Mutations in a minibinder designed against At5g48480

The target was the uncharacterized protein At5g48480 from Arabidopsis thaliana.

Target sequence: AQEDVTAVATNGAGPVETHLVFTEFKQMLLVEAQKVGDAVTFYKSAFGAIESGHSLYPKRKLDQELPHVLSSELNLAGSSFVVCDVSSLPGFSTAKSEGSGVTFLLGTKDAEAAVAKAVDAGAVKVEVTEAEVELGFKGKVTDPFGVTWIFAEKKTVITDENKEV

Starting binder sequence: MSEEELELIKKKRLLEQYKYLYNYIQSALKDYKKSKKNNGAVEEVLAEIEQTKKDIEELKKEIEELEEEIANQ

The two are predicted to dock like this:
């Protein structure tokens, strides 16, 4: 359960946590060198993402490095995420093992159409399991950059057992 | 392969990268113009477009000169 009134909290008084404010929460997708632009194009085409910011690197001419898109921020269905060139982040890798525990879920009225559109843009369809269908996950793809996306039709989340006013 | 030929390959690769960036920035500009909160971002992107155009034209001239140099060998 989440604390409802932390701004003026008298009950939530742990050590200074009531004054700690995070202003946003978003995923950062790491893609191979020189692939951010391609990823942005795919996410615009497949999912209707809208770009809200980008950064180029290097910012000035350095003859020893090819200029590239360092990062792009995309808005998608009311949320945002960042696509970032892994070659500019020492110590990071593009694909994590299957055990990462994080994937993307998009709510839609028509998961079959979402899969078709993603495949037309370059994704590969993945069969959903029976357990996933029970969760309302009606489509799944792996995109060209190693990211898995799940399409859920209504009633996948939040039932009466999680209802809070 | 001669030094000039190697340099030509490098410059052509760079030109293709600048063309790619030009197209990307143009696409980004379309999105930024749709948002009312990107006033400064549109101006920055227009400057990026102009600089990239200049870099492309300069590089095209360098490539043309180098191709002439190689052809005269």
């Amino acid at each position: 359960a989440q604390e409802d009134v932390t701004a003026v909290a008298t009950n939530g008084a742990g050590p200074v946590e009531t004054h700690l404010v995070f202003t946003e929460f978003k995923q950062m997708l790491l893609v191979e060198a020189q692939k951010v632009g391609d990823a942005v194009t795919f996410y615009k085409s497949a999912f209707g993402a809208i770009e809200s910011g980008h950064s180029l690197y290097p910012k000035r001419k350095l003859d020893q490095e090819l200029p590239h898109v360092l990062s792009s921020e995309l808005n998608l269905a009311g949320s945002s995420f960042v696509v970032c060139d892994v070659s500019s982040l020492p110590g990071f890798s593009t694909a994590k093992s299957e055990g990462s525990g994080v994937t993307f879920l998009l709510g839609t009225k028509d998961a079959e159409a979402a899969v078709a559109k993603a495949v037309d843009a370059g994704a590969v369809k993945v069969e959903v399991t029976e357990a996933e269908v029970e969760l309302g996950f009606k489509g799944k793809v792996t995109d060209p950059f190693g990211v898995t996306w799940i399409f859920a039709e209504k009633k996948t989340v939040i039932t009466d057992e999680n209802k809070e006013v | 392969m001669s030094e000039e030929e190697l340099e030509l390959i490098k410059k052509k690769r760079l030109l293709e990268q600048y063309k790619y960036l030009y197209n990307y920035i143009q696409s980004a500009l379309k999105d930024y113009k749709k948002s009312k909160k990107n006033n400064g971002a549109v101006e920055e992107v227009l400057a990026e477009i102009e600089q990239t155009k200049k870099d492309i034209e300069e590089l095209k001239k360098e490539i043309e000169e180098l191709e002439e140099e190689i052809a005269n060998q």

All structures and binding outcomes described here were predicted by computation, and none was measured.

V45Q + E62W, both in helix 2 of the binder, was predicted to be harmful relative to the starting design. Val45 had only grazed target His54, and Glu62 had made no consistent contact. The mutant could not be placed reliably on the target, and such sparse contacts did not explain why. The starting design remained the current lead.

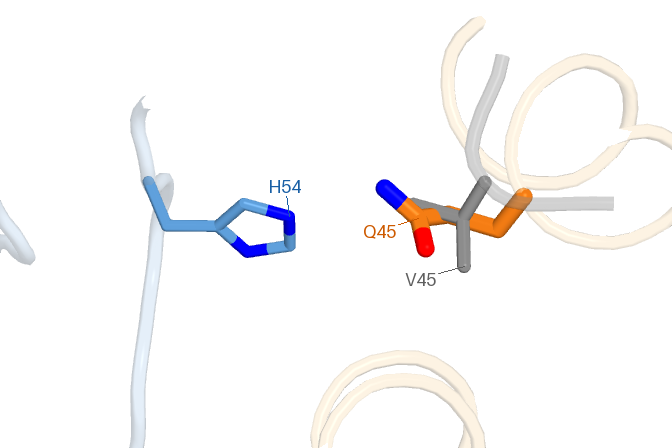
V45Q is shown near target His54, with the old side chain in gray, the new one in orange and the target in blue. Only one of the repeated predictions is pictured each time, with dashes for its possible hydrogen bonds; some don't hold up in repeat predictions, and the text doesn't count them.

A28S + E62W was predicted to be helpful and became the current lead. In helix 1, Ala28 had lain at the edge of contact with target Lys44, Glu51 and His54, whereas serine hydrogen-bonded to Glu51 and His54. An unfavorable approach between binder Asp31 and target Glu51 also disappeared, while Trp62 made no lasting contact. A small hydroxyl group plausibly suited this polar site, although neither mutation was tested alone.

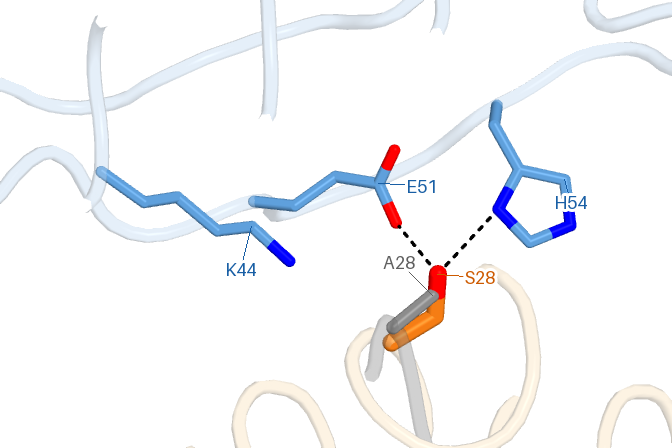
A28S is shown with target Lys44, Glu51 and His54.

Y24N + Q51Y was predicted to be very harmful and was discarded. Binder Tyr24 had rested against target Gly37, Val40, Glu51, His54 and Val69 and hydrogen-bonded to Glu51, while binder Gln51 had no stable partner. No dependable binding arrangement emerged for the mutant. Asparagine was probably too small to replace the aromatic ring, but Q51Y may have shared the blame.

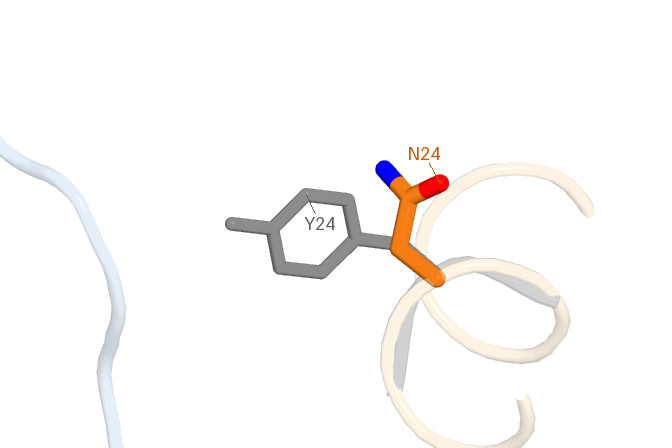
Y24N is shown with the old binder overlaid on the new pose.

The prediction for S27Y + Q51Y was also very harmful, leaving the current lead unchanged. Binder Ser27 had hydrogen-bonded to target Lys44, and the mutant's position on the target was uncertain. A bulky ring may not have fitted in the serine's place. However, this mutant shared Q51Y with the preceding one, so that mutation could have caused both losses.

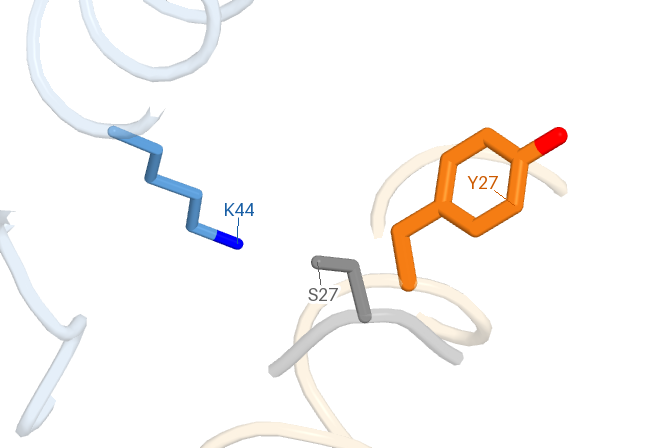
S27Y is shown beside target Lys44.

T52W alone was predicted to be harmful and was not kept. Thr52, in binder helix 2, had made no regular contact, whereas tryptophan lay along the target strand from Glu51 to His54. The binder shifted, and although new contacts formed, its Ser27 lost the hydrogen bond to target Lys44 and its Ser28 lost that to target His54. The large ring seemed to gain surface at the expense of the existing fit.

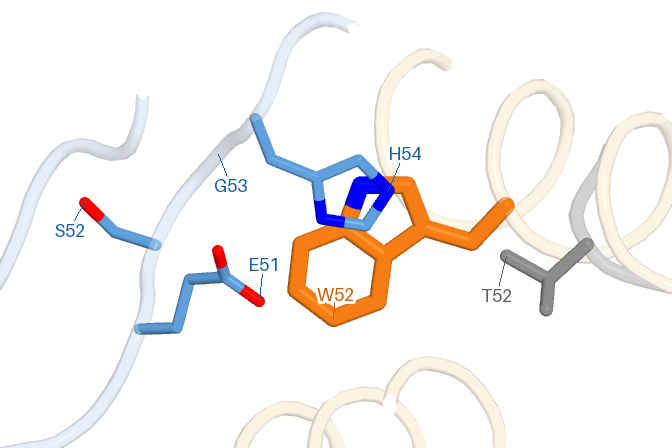
T52W is shown with target Glu51, Ser52, Gly53 and His54, with the old binder overlaid on the new pose.

E48N + L59F, in helix 2, was predicted to be helpful, and this mutant took over as the current lead. Glu48 had hydrogen-bonded to target His54 and touched Leu56; asparagine instead bonded to the backbone of target Ser52. Phe59 reached target Leu56, making a hydrophobic contact that the smaller leucine had lacked. Binder Tyr32 also gained contacts with target Glu51 and His54, and binder Trp62 met target Arg60. The contributions of the two mutations could not be separated.

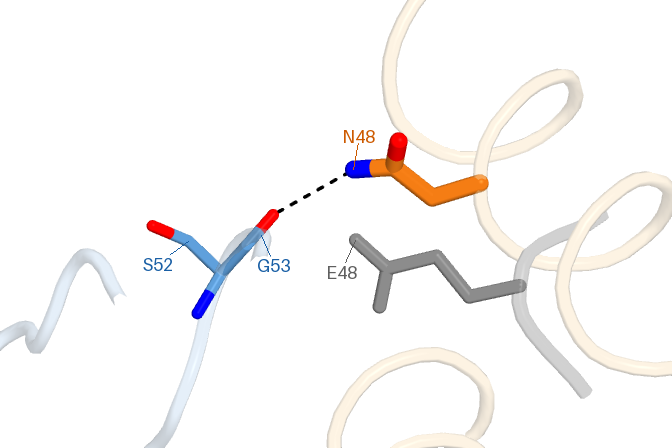
E48N is shown with target Ser52 and Gly53, with the old binder superposed on the new pose.

Q17R + F59L was predicted to be strongly harmful and was rejected. In helix 1, Gln17 had touched target Pro67 and hydrogen-bonded to its backbone. Arginine instead bonded to target Gln34 and the Leu66 backbone and formed a salt bridge with Glu65. Restoring Leu59 removed that position's contact with target Leu56, and binder Leu21 parted from target His68. The added polar contacts apparently did not compensate, though either mutation could have been responsible.

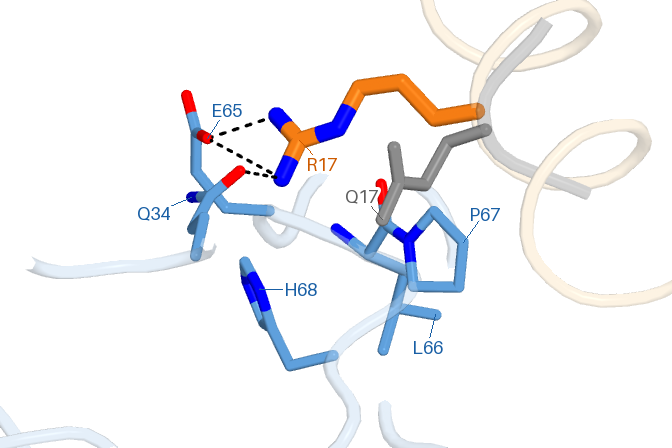
Q17R is shown with target Gln34, Glu65, Leu66, Pro67 and His68.

For L14Y + Y18E, in helix 1, the predicted effect was very harmful, and the current lead stood. Tyr14 kept the leucine's contact with target Leu66 and added a hydrogen bond to the Gln64 backbone. Glu18 traded the tyrosine's contact with target Pro67 for salt bridges to Lys59 and Arg60. Binder Gln17 and Leu21 also let go of target Pro67 and His68, respectively, suggesting that the new charge pairs were a poor substitute for a close fit around the proline.

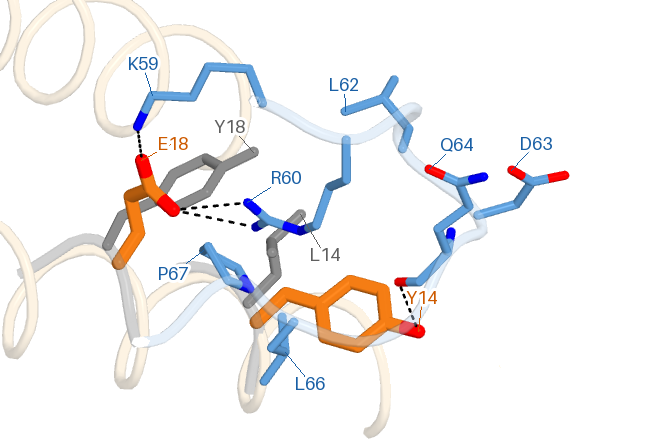
L14Y + Y18E is shown with target Lys59, Arg60, Gln64, Leu66, Pro67 and their neighbors.

Q17E + Y32F was predicted to be harmful and was set aside. Glu17 still touched target Pro67 but lost the backbone hydrogen bond, as expected when an amide donor becomes a carboxylate. Phe32 stayed against the target strand from Glu51 to His54 but lacked the tyrosine's hydrogen bonds to those two residues. This mutant alone could not show which loss mattered.

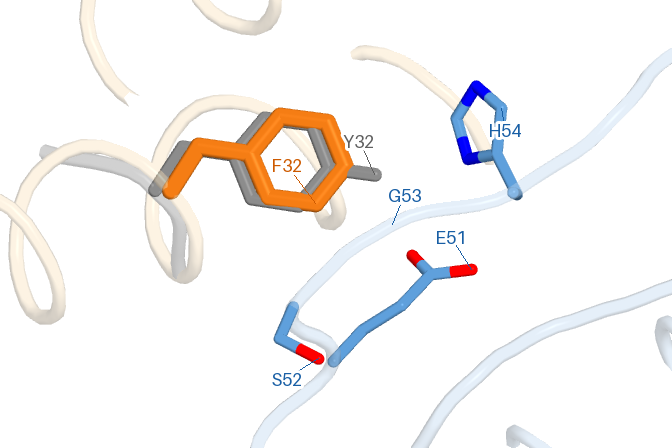
Y32F is shown against target Glu51, Ser52, Gly53 and His54.

K10E + D55Q was predicted to be harmless but offered no gain, so it was not adopted. Binder position 10 had no persistent partner with either charge. Asp55 had just brushed target Leu56, whereas glutamine touched and hydrogen-bonded to target His54. Binder Trp62 meanwhile lost target Arg60, and these changes either balanced or mattered little.

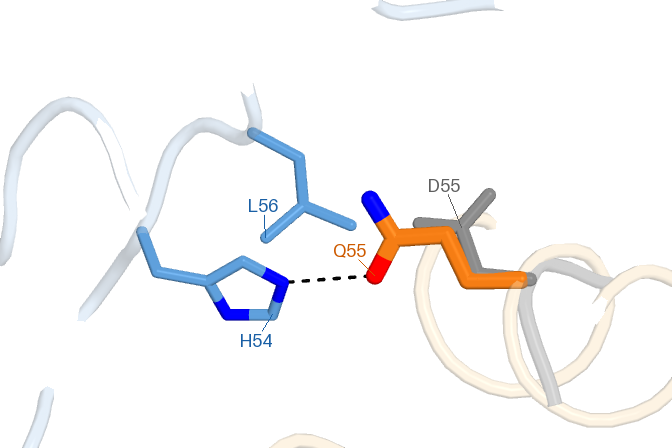
D55Q is shown with target His54 and Leu56.

On its own, Y32F was predicted to be harmless, and the current lead was retained. The ring again covered target Glu51 to His54 without the hydrogen bonds, so the hydroxyl appeared dispensable. Binder Phe59 and Trp62 also lost their contacts with target Leu56 and Arg60 at no evident net cost. This result pointed to Q17E as the likely source of harm in Q17E + Y32F.

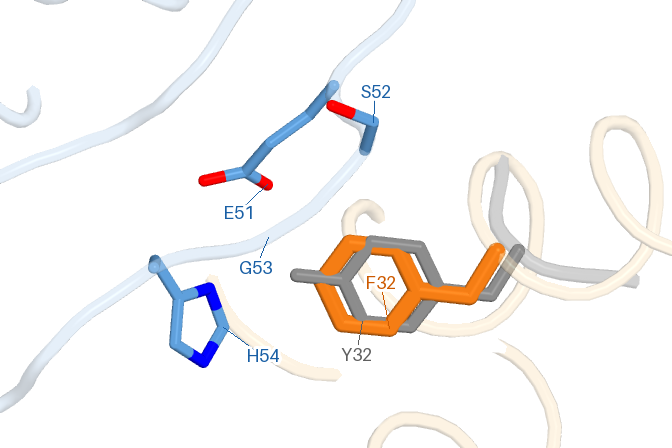
The single mutation Y32F is shown with target Glu51, Ser52, Gly53 and His54.

The double reversion S28A + W62E was predicted to be very harmful and was dropped. Ala28 could not make the serine's hydrogen bonds to target Glu51 and His54. Glu62 exchanged the tryptophan's contact with target Arg60 for a salt bridge to Lys61, but sat near the negatively charged target Asp63. Binder Leu21 also lost target Pro67 and His68. This supported the value of Ser28 and Trp62 together without distinguishing between them.

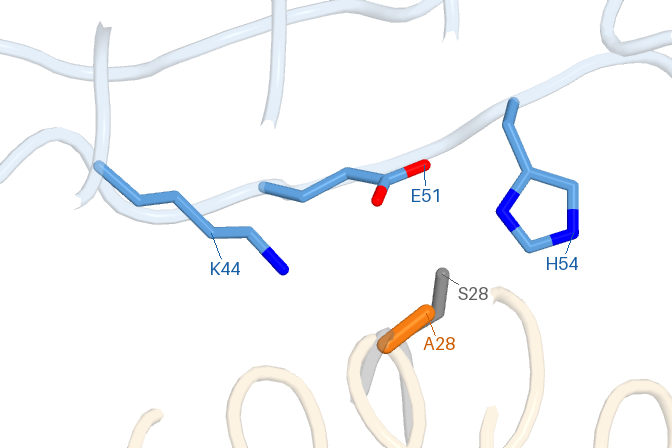
S28A is shown with target Lys44, Glu51 and His54.

Y18W + Y20L came out as harmless in the prediction and did not displace the current lead. Trp18 preserved the contact with target Pro67 and extended it to Pro58. Leu20 gave up the tyrosine's contact with target Gly37 and its hydrogen bonds to Asp38. Either those interactions contributed little, or the larger ring at position 18 offset their loss.

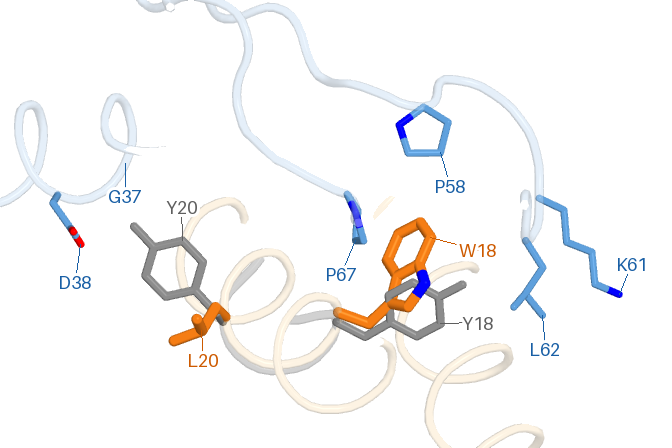
Y18W + Y20L is shown with target Gly37, Asp38, Pro58, Lys61, Leu62 and Pro67.

A harmful effect was predicted for Q17Y + K34W, which was not carried forward. Tyr17 retained a hydrogen bond to the target Pro67 backbone, bonded to His68 and touched Leu66. Trp34 settled against target Ile50, which the lysine had scarcely reached. However, binder Tyr18, Leu21 and Phe59 lost target Pro67, His68 and Leu56, respectively, so the added bulk may have disturbed the wider fit.

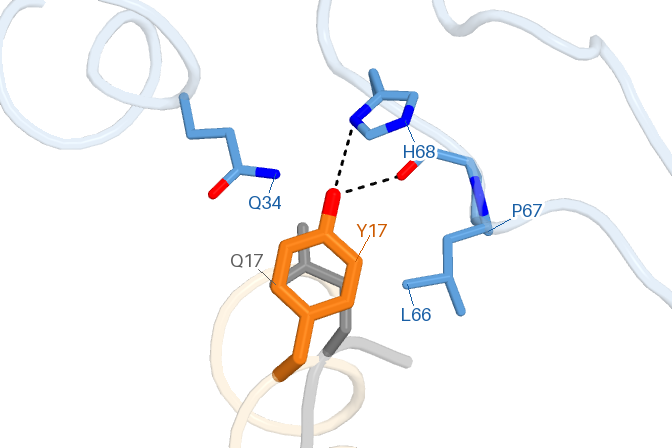
Q17Y is shown with target Gln34, Leu66, Pro67 and His68.

L14R was predicted to be helpful and became the current lead. Arginine maintained the leucine's contact with target Leu66 and added a hydrogen bond to the backbone of Leu62 in the same loop. Binder Phe59 also reached target Pro67, although binder Gln17 and Tyr24 lost some packing. Arginine probably suited this site because its aliphatic stem could stand in for leucine while its polar tip reached the loop backbone.

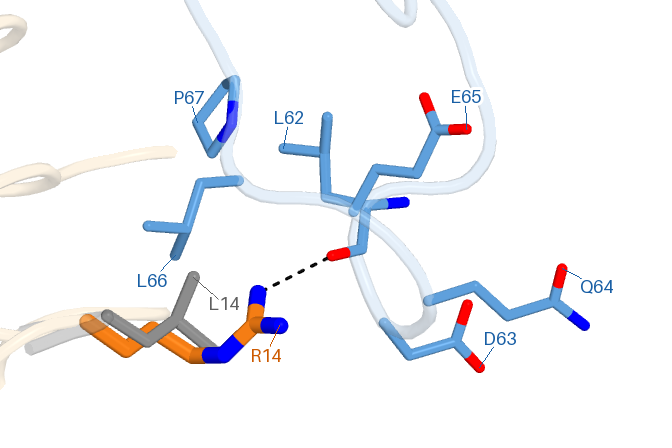
L14R is shown with the target loop from Leu62 to Pro67.

L21Q + S28T was predicted to be severely harmful and was discarded. Leu21 had sat against target Pro67 and His68, and Ser28 had hydrogen-bonded to target Glu51 and His54. The mutant yielded no trustworthy model of the complex. Glutamine may have been too polar for the leucine's site, or the extra methyl group of threonine may have crowded the serine's.

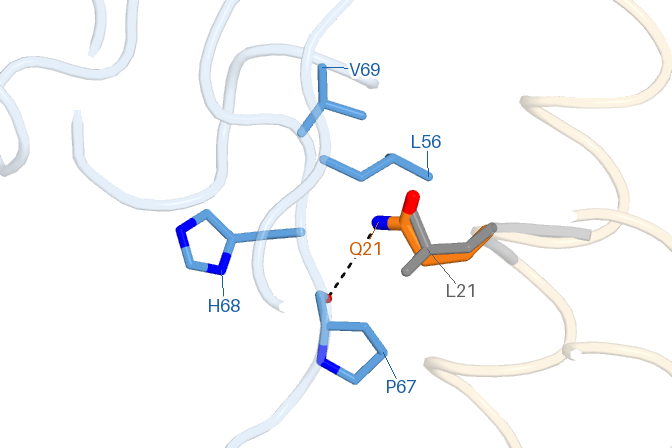
L21Q is shown with target Leu56, Pro67, His68 and Val69.

The best design overall carried L14R + A28S + E48N + L59F + E62W. It was predicted to be far better than the starting design, and its interface was modelled with confidence.

Final binder sequence: MSEEELELIKKKRRLEQYKYLYNYIQSSLKDYKKSKKNNGAVEEVLANIEQTKKDIEEFKKWIEELEEEIANQ

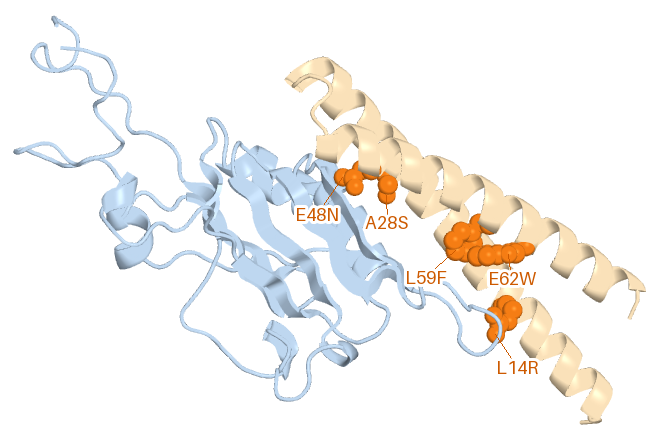
The final complex is shown with the target in pale blue, the binder in pale orange and the mutated side chains as orange spheres.

Taken together, the predictions favored a binder whose first helix spanned the target strand around Glu51 and His54 and the target loop around Leu66 and Pro67. At the strand, the preferred binder had Tyr24, a small hydrogen-bonding Ser28 and an aromatic ring at position 32, with Ser27 and Asp31 engaging nearby target Lys44. At the loop, it had a long hydrogen-bond donor in Arg14, a neutral amide in Gln17, an aromatic residue at position 18 and hydrophobic Leu21. Binder helix 2 added Asn48 against the target backbone, Phe59 against target Leu56 and Pro67, and Trp62 against target Leu62. Most of these preferences were inferred from paired mutations; only those at positions 14 and 32 were tested singly.

The predictions disfavored tryptophan at binder position 52 and probably glutamate at 17. They also disfavored paired changes that removed the ring at 18 or 24, enlarged 27, replaced Ser28, made 21 polar or put tyrosine at 51. Extra salt bridges or bulky contacts brought no predicted benefit when the existing fit at the strand or loop was disrupted.